# Antibody mutants against a Tox-REase-7 domain

The target is a Tox-REase-7 domain-containing protein from Kineococcus aurantiacus.

Target sequence: MTIGNQKRVLDGLTEFAVSEVKNVKHQDLTAQLLDNIKYAKDTGRRFDLYLRRGATVSGTLQKAISSGEVNLKWIPFT

Starting antibody Fv, numbered sequentially along each chain: VH: EVQLVESGGGLVQPGGSLRLSCAASGLTISSNIMSWVRQAPGKGLEWVSVFFGNGQTHNADSVKGRFTISRDNSKNTLYLQMNSLRAEDTAVYYCARDDFRLGIYVWGQGTTVTVSS VL: DIQMTQSPSSLSASVGDRVTITCRASQSVSNDLNWYQQKPGKAPKLLIYAASNLYSGVPSRFSGSGSGTDFTLTISSLQPEDFAIYYCQEDEGNPFQITFGPGTKVDIK

Predicted starting complex, target first:
Amino acid sequence: MTIGNQKRVLDGLTEFAVSEVKNVKHQDLTAQLLDNIKYAKDTGRRFDLYLRRGATVSGTLQKAISSGEVNLKWIPFT
Amino acid sequence: EVQLVESGGGLVQPGGSLRLSCAASGLTISSNIMSWVRQAPGKGLEWVSVFFGNGQTHNADSVKGRFTISRDNSKNTLYLQMNSLRAEDTAVYYCARDDFRLGIYVWGQGTTVTVSS
Amino acid sequence: DIQMTQSPSSLSASVGDRVTITCRASQSVSNDLNWYQQKPGKAPKLLIYAASNLYSGVPSRFSGSGSGTDFTLTISSLQPEDFAIYYCQEDEGNPFQITFGPGTKVDIK
């Protein structure tokens, strides 16, 4: 699947949502996430980002969450 | 056309308080990330505080515990409450619109705060 | 916290010159680096966002490059209206922060 200028493998795609799952201590607003945001917006879907509990986010990702572009969700990885 | 107009600056003694206002037109502040950025005379830019669209806020360490960013959505106005003012808080204070992709990309004209005996 | 430096602190140049300004972060900021222009008595204006993207309405003589810790703003042919102070700014900090570089002043020779 092509999103933006690159092919992406999505963790989830439904008629209502694009989702990604990241098991990281810190998450940046990466090119992959920017492409997911664009795809969700272009197709009328929400973008759900699942992070491990306790993960931190970059300033730019915090801005994307606070604008409603990213719907942050917490998932236990234990 | 987007405009941000700051007001409320002035001369204040150390330890005093001021509240800055930023009136917005051409944008809805409740839908936007808004920041305060200051510039001391002859010095560079220093970020002060941010108000996220979801109601969360963050302050720079240099003003933490002394400054409070807030908004009144009915007036489309952003505020910066400044308490326990110090000489190093002397600066032009800019209200600014922020964005996750662009960064800070719309600036007001600034309002001047002078903290002096 | 992330510390930002810029080099040079000031420079003098002639109209038509190629001007290069550098910005260094104390730790990686990925591509979360913006450039601003500020003229005397005026608010800053965005030039470059995400290290290399030209903001709408900014002349094509401005360009940005770099990633991680080292970034460059280039003005390919300096114009009279380009005399200003230029700031870099990072947006990667955690906990949340926004840090500007100290600025580079560009004067007419």

Every structure and binding effect described here is a computational prediction, not a measurement.

## The third loop of each chain

How does the heavy D99S mutant stack up on binding against the incumbent, the best design so far, which here is the starting Fv?

Prediction: Behind it, so the starting design stays. Heavy Asp99, in CDR-H3, only grazes target Lys63, yet with serine in its place the complex cannot be modelled reliably. So faint a contact hardly explains the loss. The aspartate may instead help shape its loop or contribute a useful negative charge.

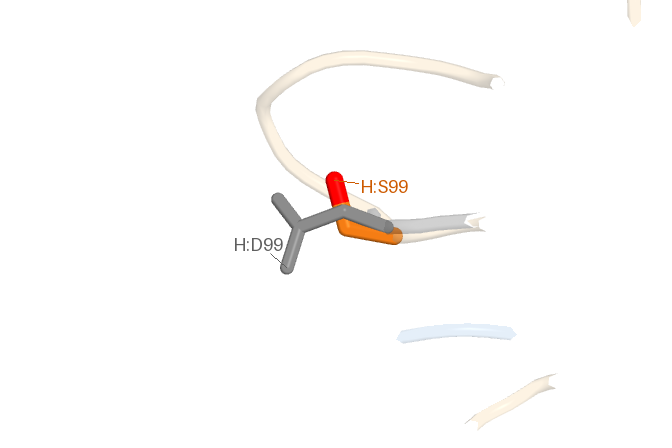
Heavy D99S, with the old side chain gray and the new one orange; target residues are blue in these close-ups, but none is near enough to appear here. In every panel, a dashed line is a polar contact in that particular model; some don't hold up in repeat predictions, and the text doesn't count them.

Is the light N94R mutant worse at binding the target than the incumbent?

Prediction: No, it is better, and it becomes the incumbent. Light Asn94, in CDR-L3, lies against target His26 and Thr56 and hydrogen-bonds to the threonine. Arginine stays against His26 and hydrogen-bonds to it instead. Its long, flexible side chain may reach this polar loop residue more comfortably, although swapping one hydrogen bond for another does not by itself account for the gain.

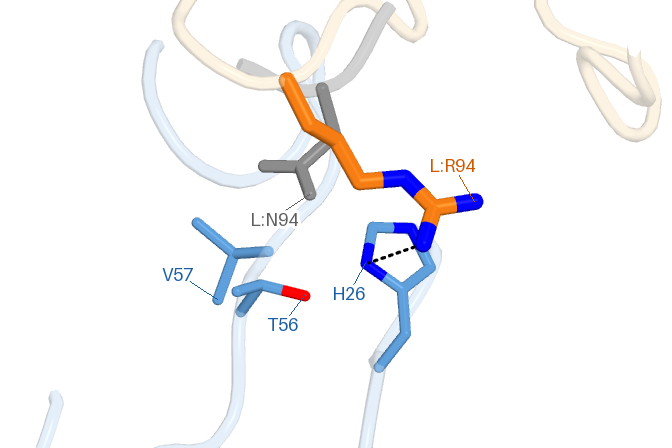
Light N94R beside target His26, Thr56 and Val57.

## CDR-H2 and the target helix

Would you keep the heavy F52T mutation or drop it?

Prediction: Drop it; binding suffers badly. Heavy Phe52 rests on Gln62, Lys63 and Ser66, which span a turn of a target helix. With threonine, no trustworthy placement of the antibody emerges. A broad ring can cover the carbon-rich portions of these polar side chains, and a short, branched residue probably leaves much of that surface bare.

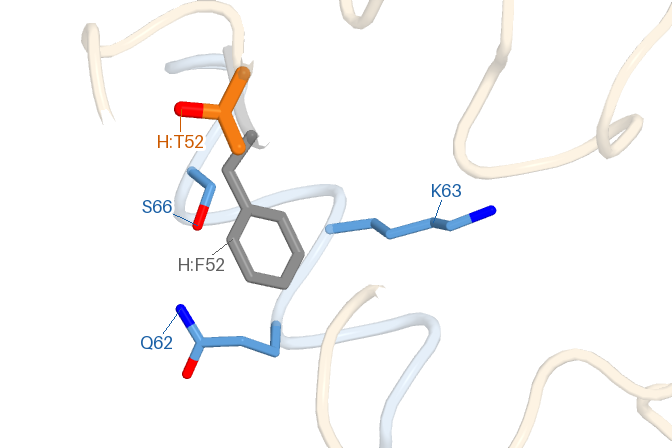
Heavy F52T with target Gln62, Lys63 and Ser66.

How does the heavy G53P mutant compare with the incumbent on binding?

Prediction: Ahead of it, so the proline is carried forward. Heavy Gly53 has no side chain and only brushes target Ser66. Proline settles against target Ser67, and heavy Ile33 in CDR-H1 now reaches that serine too. The ring adds a small nonpolar surface and restricts the backbone, so it plausibly both fills space beside the helix and steadies CDR-H2.

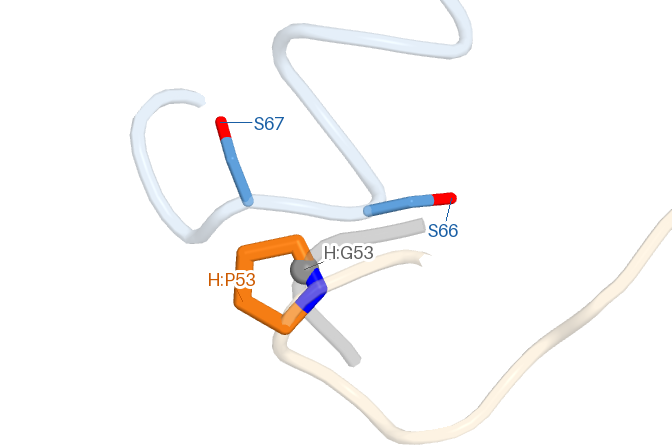
Heavy G53P next to target Ser66 and Ser67.

## CDR-L3 between target Asp28 and Lys63

Does the light D91S mutant bind the target less well than the incumbent?

Prediction: No, it is equivalent, and the incumbent stands. Light Asp91 forms a salt bridge with target Lys63, leans on Thr60 and makes backbone hydrogen bonds with Gly59 and Thr60. Serine offers only a hydrogen bond to Lys63.

Nearby contacts shift as well. Light Asp32 loses its hydrogen bond to target Thr60, while light Glu92 and Arg94 gain bonds to the target backbone at Gly59 and Val57, respectively. Glu92 also escapes its close approach to the like-charged target Asp28. These changes may cancel out, and the salt bridge appears dispensable.

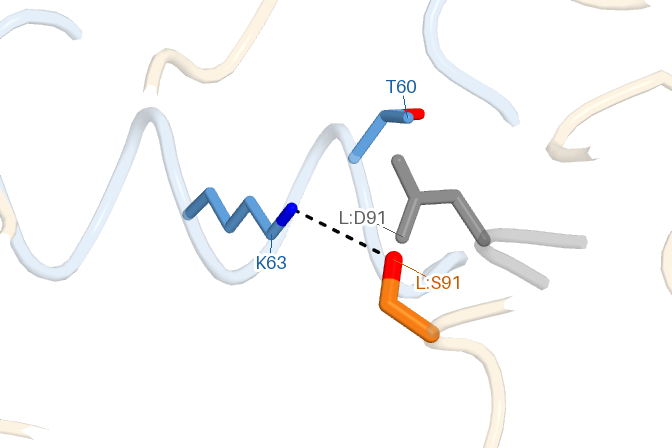
Light D91S with target Thr60 and Lys63.

Would you keep or drop the double mutant, light D91N + E92Y?

Prediction: Keep it; binding improves, making this the incumbent. Light Asn91 replaces the salt bridge to target Lys63 with a hydrogen bond and retains the backbone bond to Thr60, though not the one to Gly59.

Light Glu92 hydrogen-bonds to target His26 and touches Ser58, but puts its negative charge near Asp28. Tyrosine preserves the first two contacts, lies against Asp28 and hydrogen-bonds to it, and adds a backbone bond to Gly59. Light Arg94, meanwhile, loses its bond to His26 and meets Val57. Relief of charge repulsion is an appealing explanation, but this mutant alone cannot divide the credit between its two mutations.

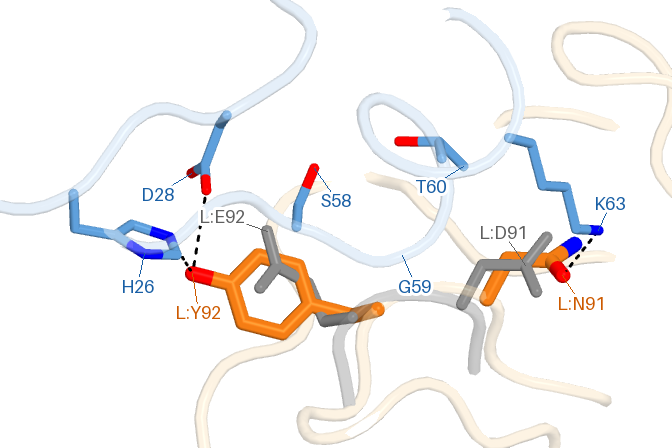
Light D91N + E92Y among target His26, Asp28, Ser58, Gly59, Thr60 and Lys63.

How does light N91D + Y92Q stack up against the incumbent on binding?

Prediction: Roughly level, so light Asn91 and Tyr92 remain. The restored Asp91 recovers its salt bridge to target Lys63 and its backbone bond to Gly59. Gln92 keeps the hydrogen bond to target Asp28 and the contact with Ser58, but gives up tyrosine's bonds to His26 and Gly59.

This mutant differs from the previous incumbent only in having glutamine for glutamate at light 92, yet it matches the design that displaced it. That suggests that removing the acid beside target Asp28 supplies much of the earlier gain.

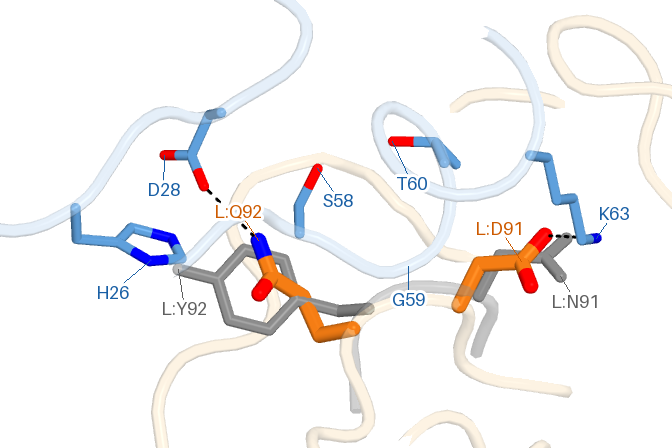
Light N91D + Y92Q with target His26, Asp28, Ser58, Gly59, Thr60 and Lys63.

## Aromatic rings around target Lys63

Is the heavy F100L mutant a worse binder than the incumbent?

Prediction: Yes, much worse, and it is discarded. Heavy Phe100, in CDR-H3, nestles among target Leu29, Ile37, Lys63, Ala64 and Glu69. Leucine still meets the last three but no longer reaches Leu29 or Ile37, and light Asn91 loses its hydrogen bond to Lys63. A new salt bridge between heavy Arg101 and target Asp35 does not make up the difference. Hydrophobicity alone seems insufficient here: the site probably needs the reach and flat shape of the ring.

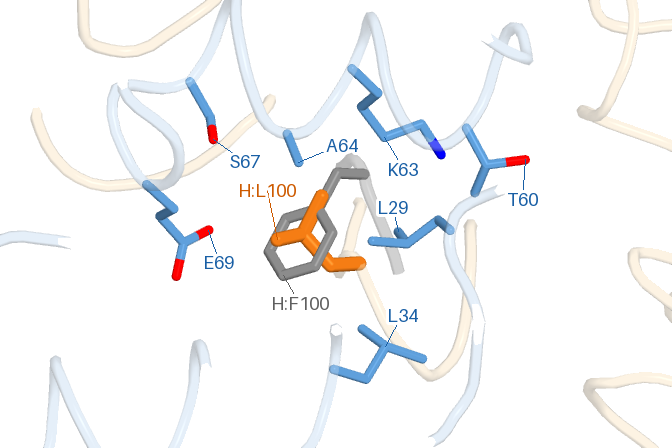
Heavy F100L surrounded by target Leu29, Leu34, Thr60, Lys63, Ala64, Ser67 and Glu69.

Should the light F96Q mutation be kept or dropped?

Prediction: Drop it; binding suffers. Light Phe96, in CDR-L3, presses against target Lys63, whereas glutamine finds no lasting contact with the target. Light Arg94 also slips away from target Val57. Lysine has a long hydrocarbon stem beneath its charged tip, and an aromatic face likely covers that stem better than a flexible amide does.

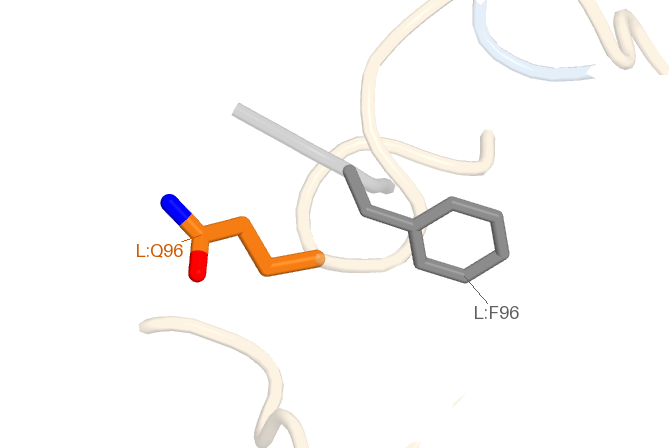
Light F96Q, with the old binder laid onto the new pose and no target residue near enough to be drawn.

## Polar positions in CDR-L3 and CDR-H3

Where does light Y92Q, on its own, stand against the incumbent on binding?

Prediction: Roughly level, so tyrosine stays. Of light Tyr92's contacts with target His26, Asp28, Ser58 and Gly59, glutamine retains only the hydrogen bond to Asp28. Light Asn91 takes over the backbone bond to Gly59, and heavy Phe52 picks up target Gln62. The ring at light 92 therefore seems optional. With glutamine there, both aspartate and asparagine at light 91 match the incumbent, again implying that the charge at 91 matters little.

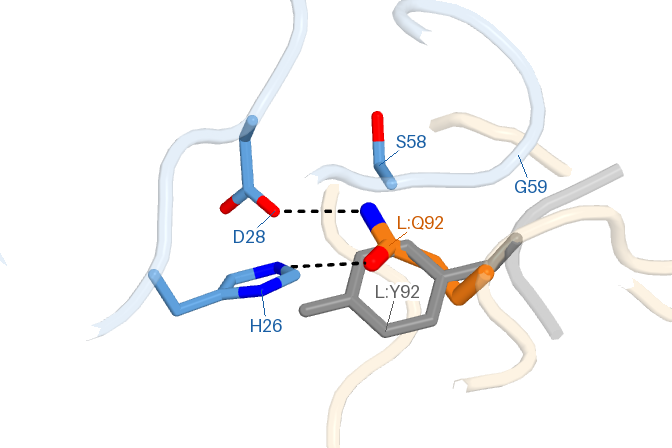
Light Y92Q near target His26, Asp28, Ser58 and Gly59.

Is the heavy R101K mutant worse at binding than the incumbent?

Prediction: No, it is equivalent, and arginine is retained. Heavy Arg101, in CDR-H3, lies against target Leu34. Lysine preserves the positive charge but has no persistent target contact, while light Asn91 and Tyr92 move against target Gly59 and His26, respectively. The Leu34 contact probably contributes little. Since both residues are basic, this comparison does not test whether the charge matters.

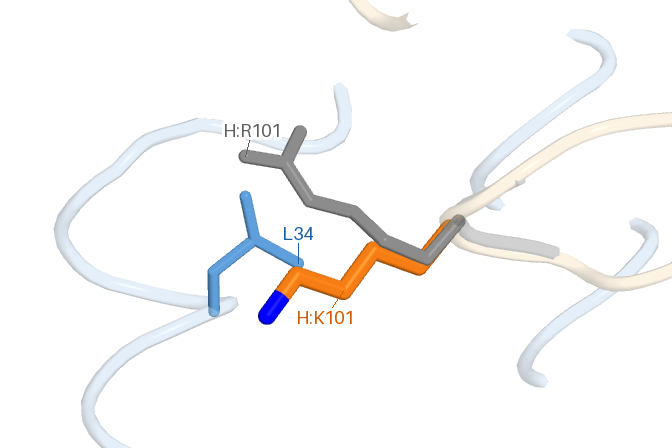
Heavy R101K beside target Leu34.

Would you keep the heavy D99G mutation or drop it?

Prediction: Drop it; binding suffers. Like the aspartate, glycine at heavy 99 makes only glancing contact with target Lys63. Elsewhere, light Tyr92 comes to rest on target His26 and light Arg94 leaves Val57, small changes that do not explain the result. Glycine and serine both remove the carboxylate, which fits an indirect role for that group, perhaps in organizing the loop that presents heavy Phe100.

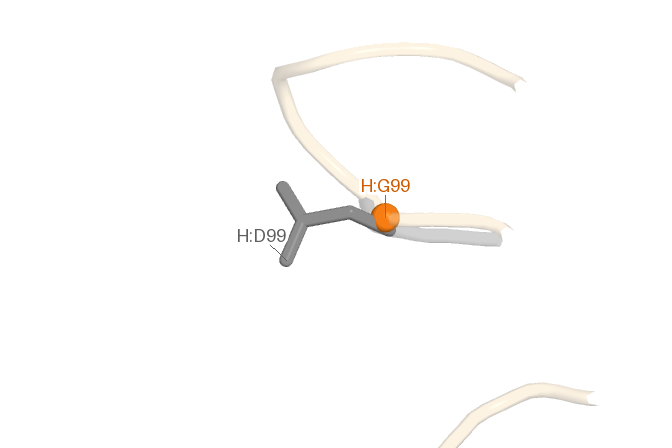
Heavy D99G, with no target residue within drawing distance.

How does the light Y92N mutant measure up to the incumbent on binding?

Prediction: Ahead of it, so it takes over as incumbent. Light Asn92 keeps the hydrogen bond to target Asp28 and sheds tyrosine's other contacts. Light Arg94 regains its hydrogen bond to target His26 and light Asn91 closes on Gly59, although light Asp32 now sits near the like-charged Asp28.

Glutamine makes the same bond to Asp28 without improving on tyrosine, so that bond cannot be the whole reason. The shorter amide may hold it with less flexibility, or leave neighboring residues more room to settle.

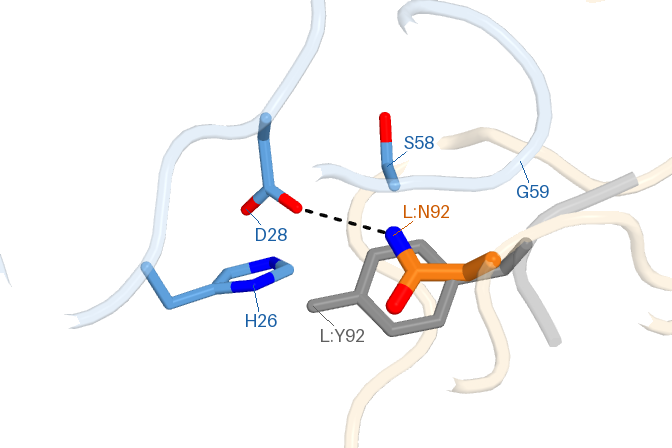
Light Y92N with target His26, Asp28, Ser58 and Gly59.

Does the light R94S mutant bind worse than the incumbent?

Prediction: No, it is equivalent, and arginine stays. Light Arg94 hydrogen-bonds to target His26 and lies along His26 and Thr56. Serine merely skims target Thr56 and Val57, but light Asn92 gains a backbone bond to Gly59, which may compensate. Arginine's earlier advantage over asparagine thus does not mean that this position requires length or positive charge, at least with asparagines at light 91 and 92.

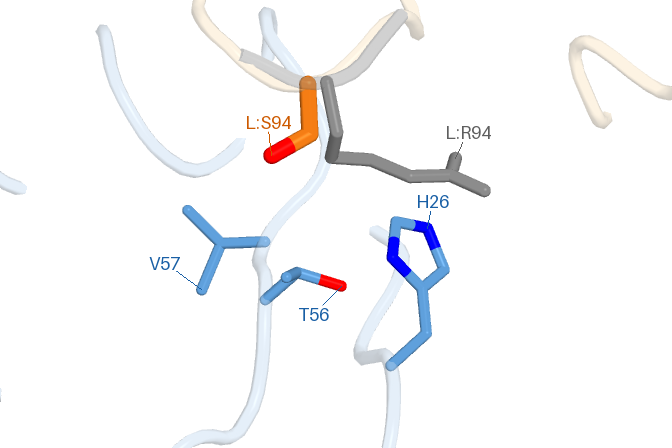
Light R94S near target His26, Thr56 and Val57.

Is heavy D99F a mutation to keep or to drop?

Prediction: Drop it; binding suffers severely. Heavy Asp99 has just its marginal contact with target Lys63, and with phenylalanine the modelled complex becomes too uncertain to read contacts from. Serine, glycine and phenylalanine all fall short of aspartate, so the loss of the acid is the likely common cause. The bulky ring may additionally crowd CDR-H3.

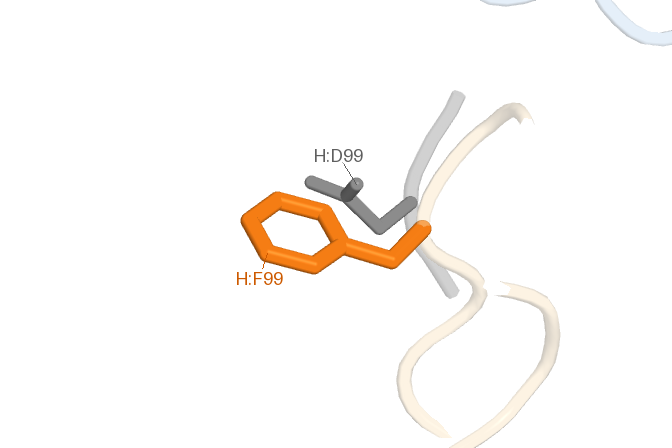
Heavy D99F laid onto the earlier design's pose, with no target residue close enough to show.

## What the target wants from a binder

The best design overall carries heavy G53P and light D91N + E92N + N94R. It is predicted to bind far better than the starting Fv, and its interface is modelled with confidence.

Final sequences: VH: EVQLVESGGGLVQPGGSLRLSCAASGLTISSNIMSWVRQAPGKGLEWVSVFFPNGQTHNADSVKGRFTISRDNSKNTLYLQMNSLRAEDTAVYYCARDDFRLGIYVWGQGTTVTVSS VL: DIQMTQSPSSLSASVGDRVTITCRASQSVSNDLNWYQQKPGKAPKLLIYAASNLYSGVPSRFSGSGSGTDFTLTISSLQPEDFAIYYCQENNGRPFQITFGPGTKVDIK

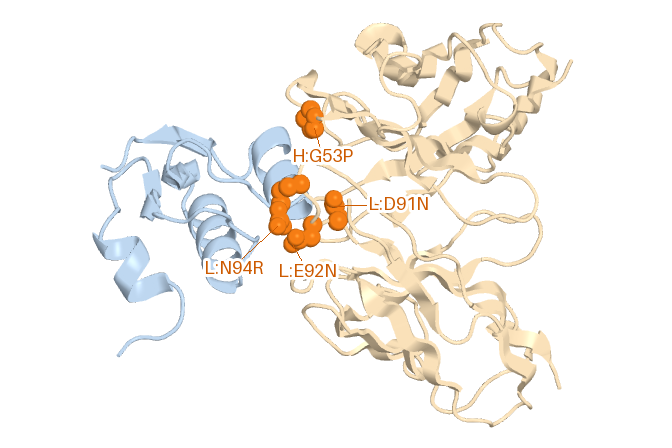
The whole final complex, with the target pale blue, the binder pale orange and the side chains that differ from the start shown as orange spheres.

The predictions favor an aromatic enclosure around target Lys63 and its helix. Heavy Phe100 extends toward target Leu29 and Ile37, heavy Phe52 covers Gln62, Lys63 and Ser66, and light Phe96 meets Gly59, Gln62 and Lys63. Heavy Ile33 and the salt bridge from heavy Asp98 also engage this lysine, though neither is tested by mutation. Toward the end of the helix, proline at heavy 53 is preferred to glycine and contacts target Ser67.

Beside target Asp28, the predictions favor a neutral hydrogen-bonding side chain at light 92, with asparagine the best of those tried. Light 91 accepts aspartate, asparagine or serine, each a polar partner for target Lys63. Light 94 does well with arginine or, in the final setting, serine, and heavy 101 accepts either arginine or lysine.

The same predictions argue against an acid at light 92, against trading any of the three phenylalanines for a smaller or polar residue, and against replacing heavy Asp99, which appears to matter despite having almost no contact with the target.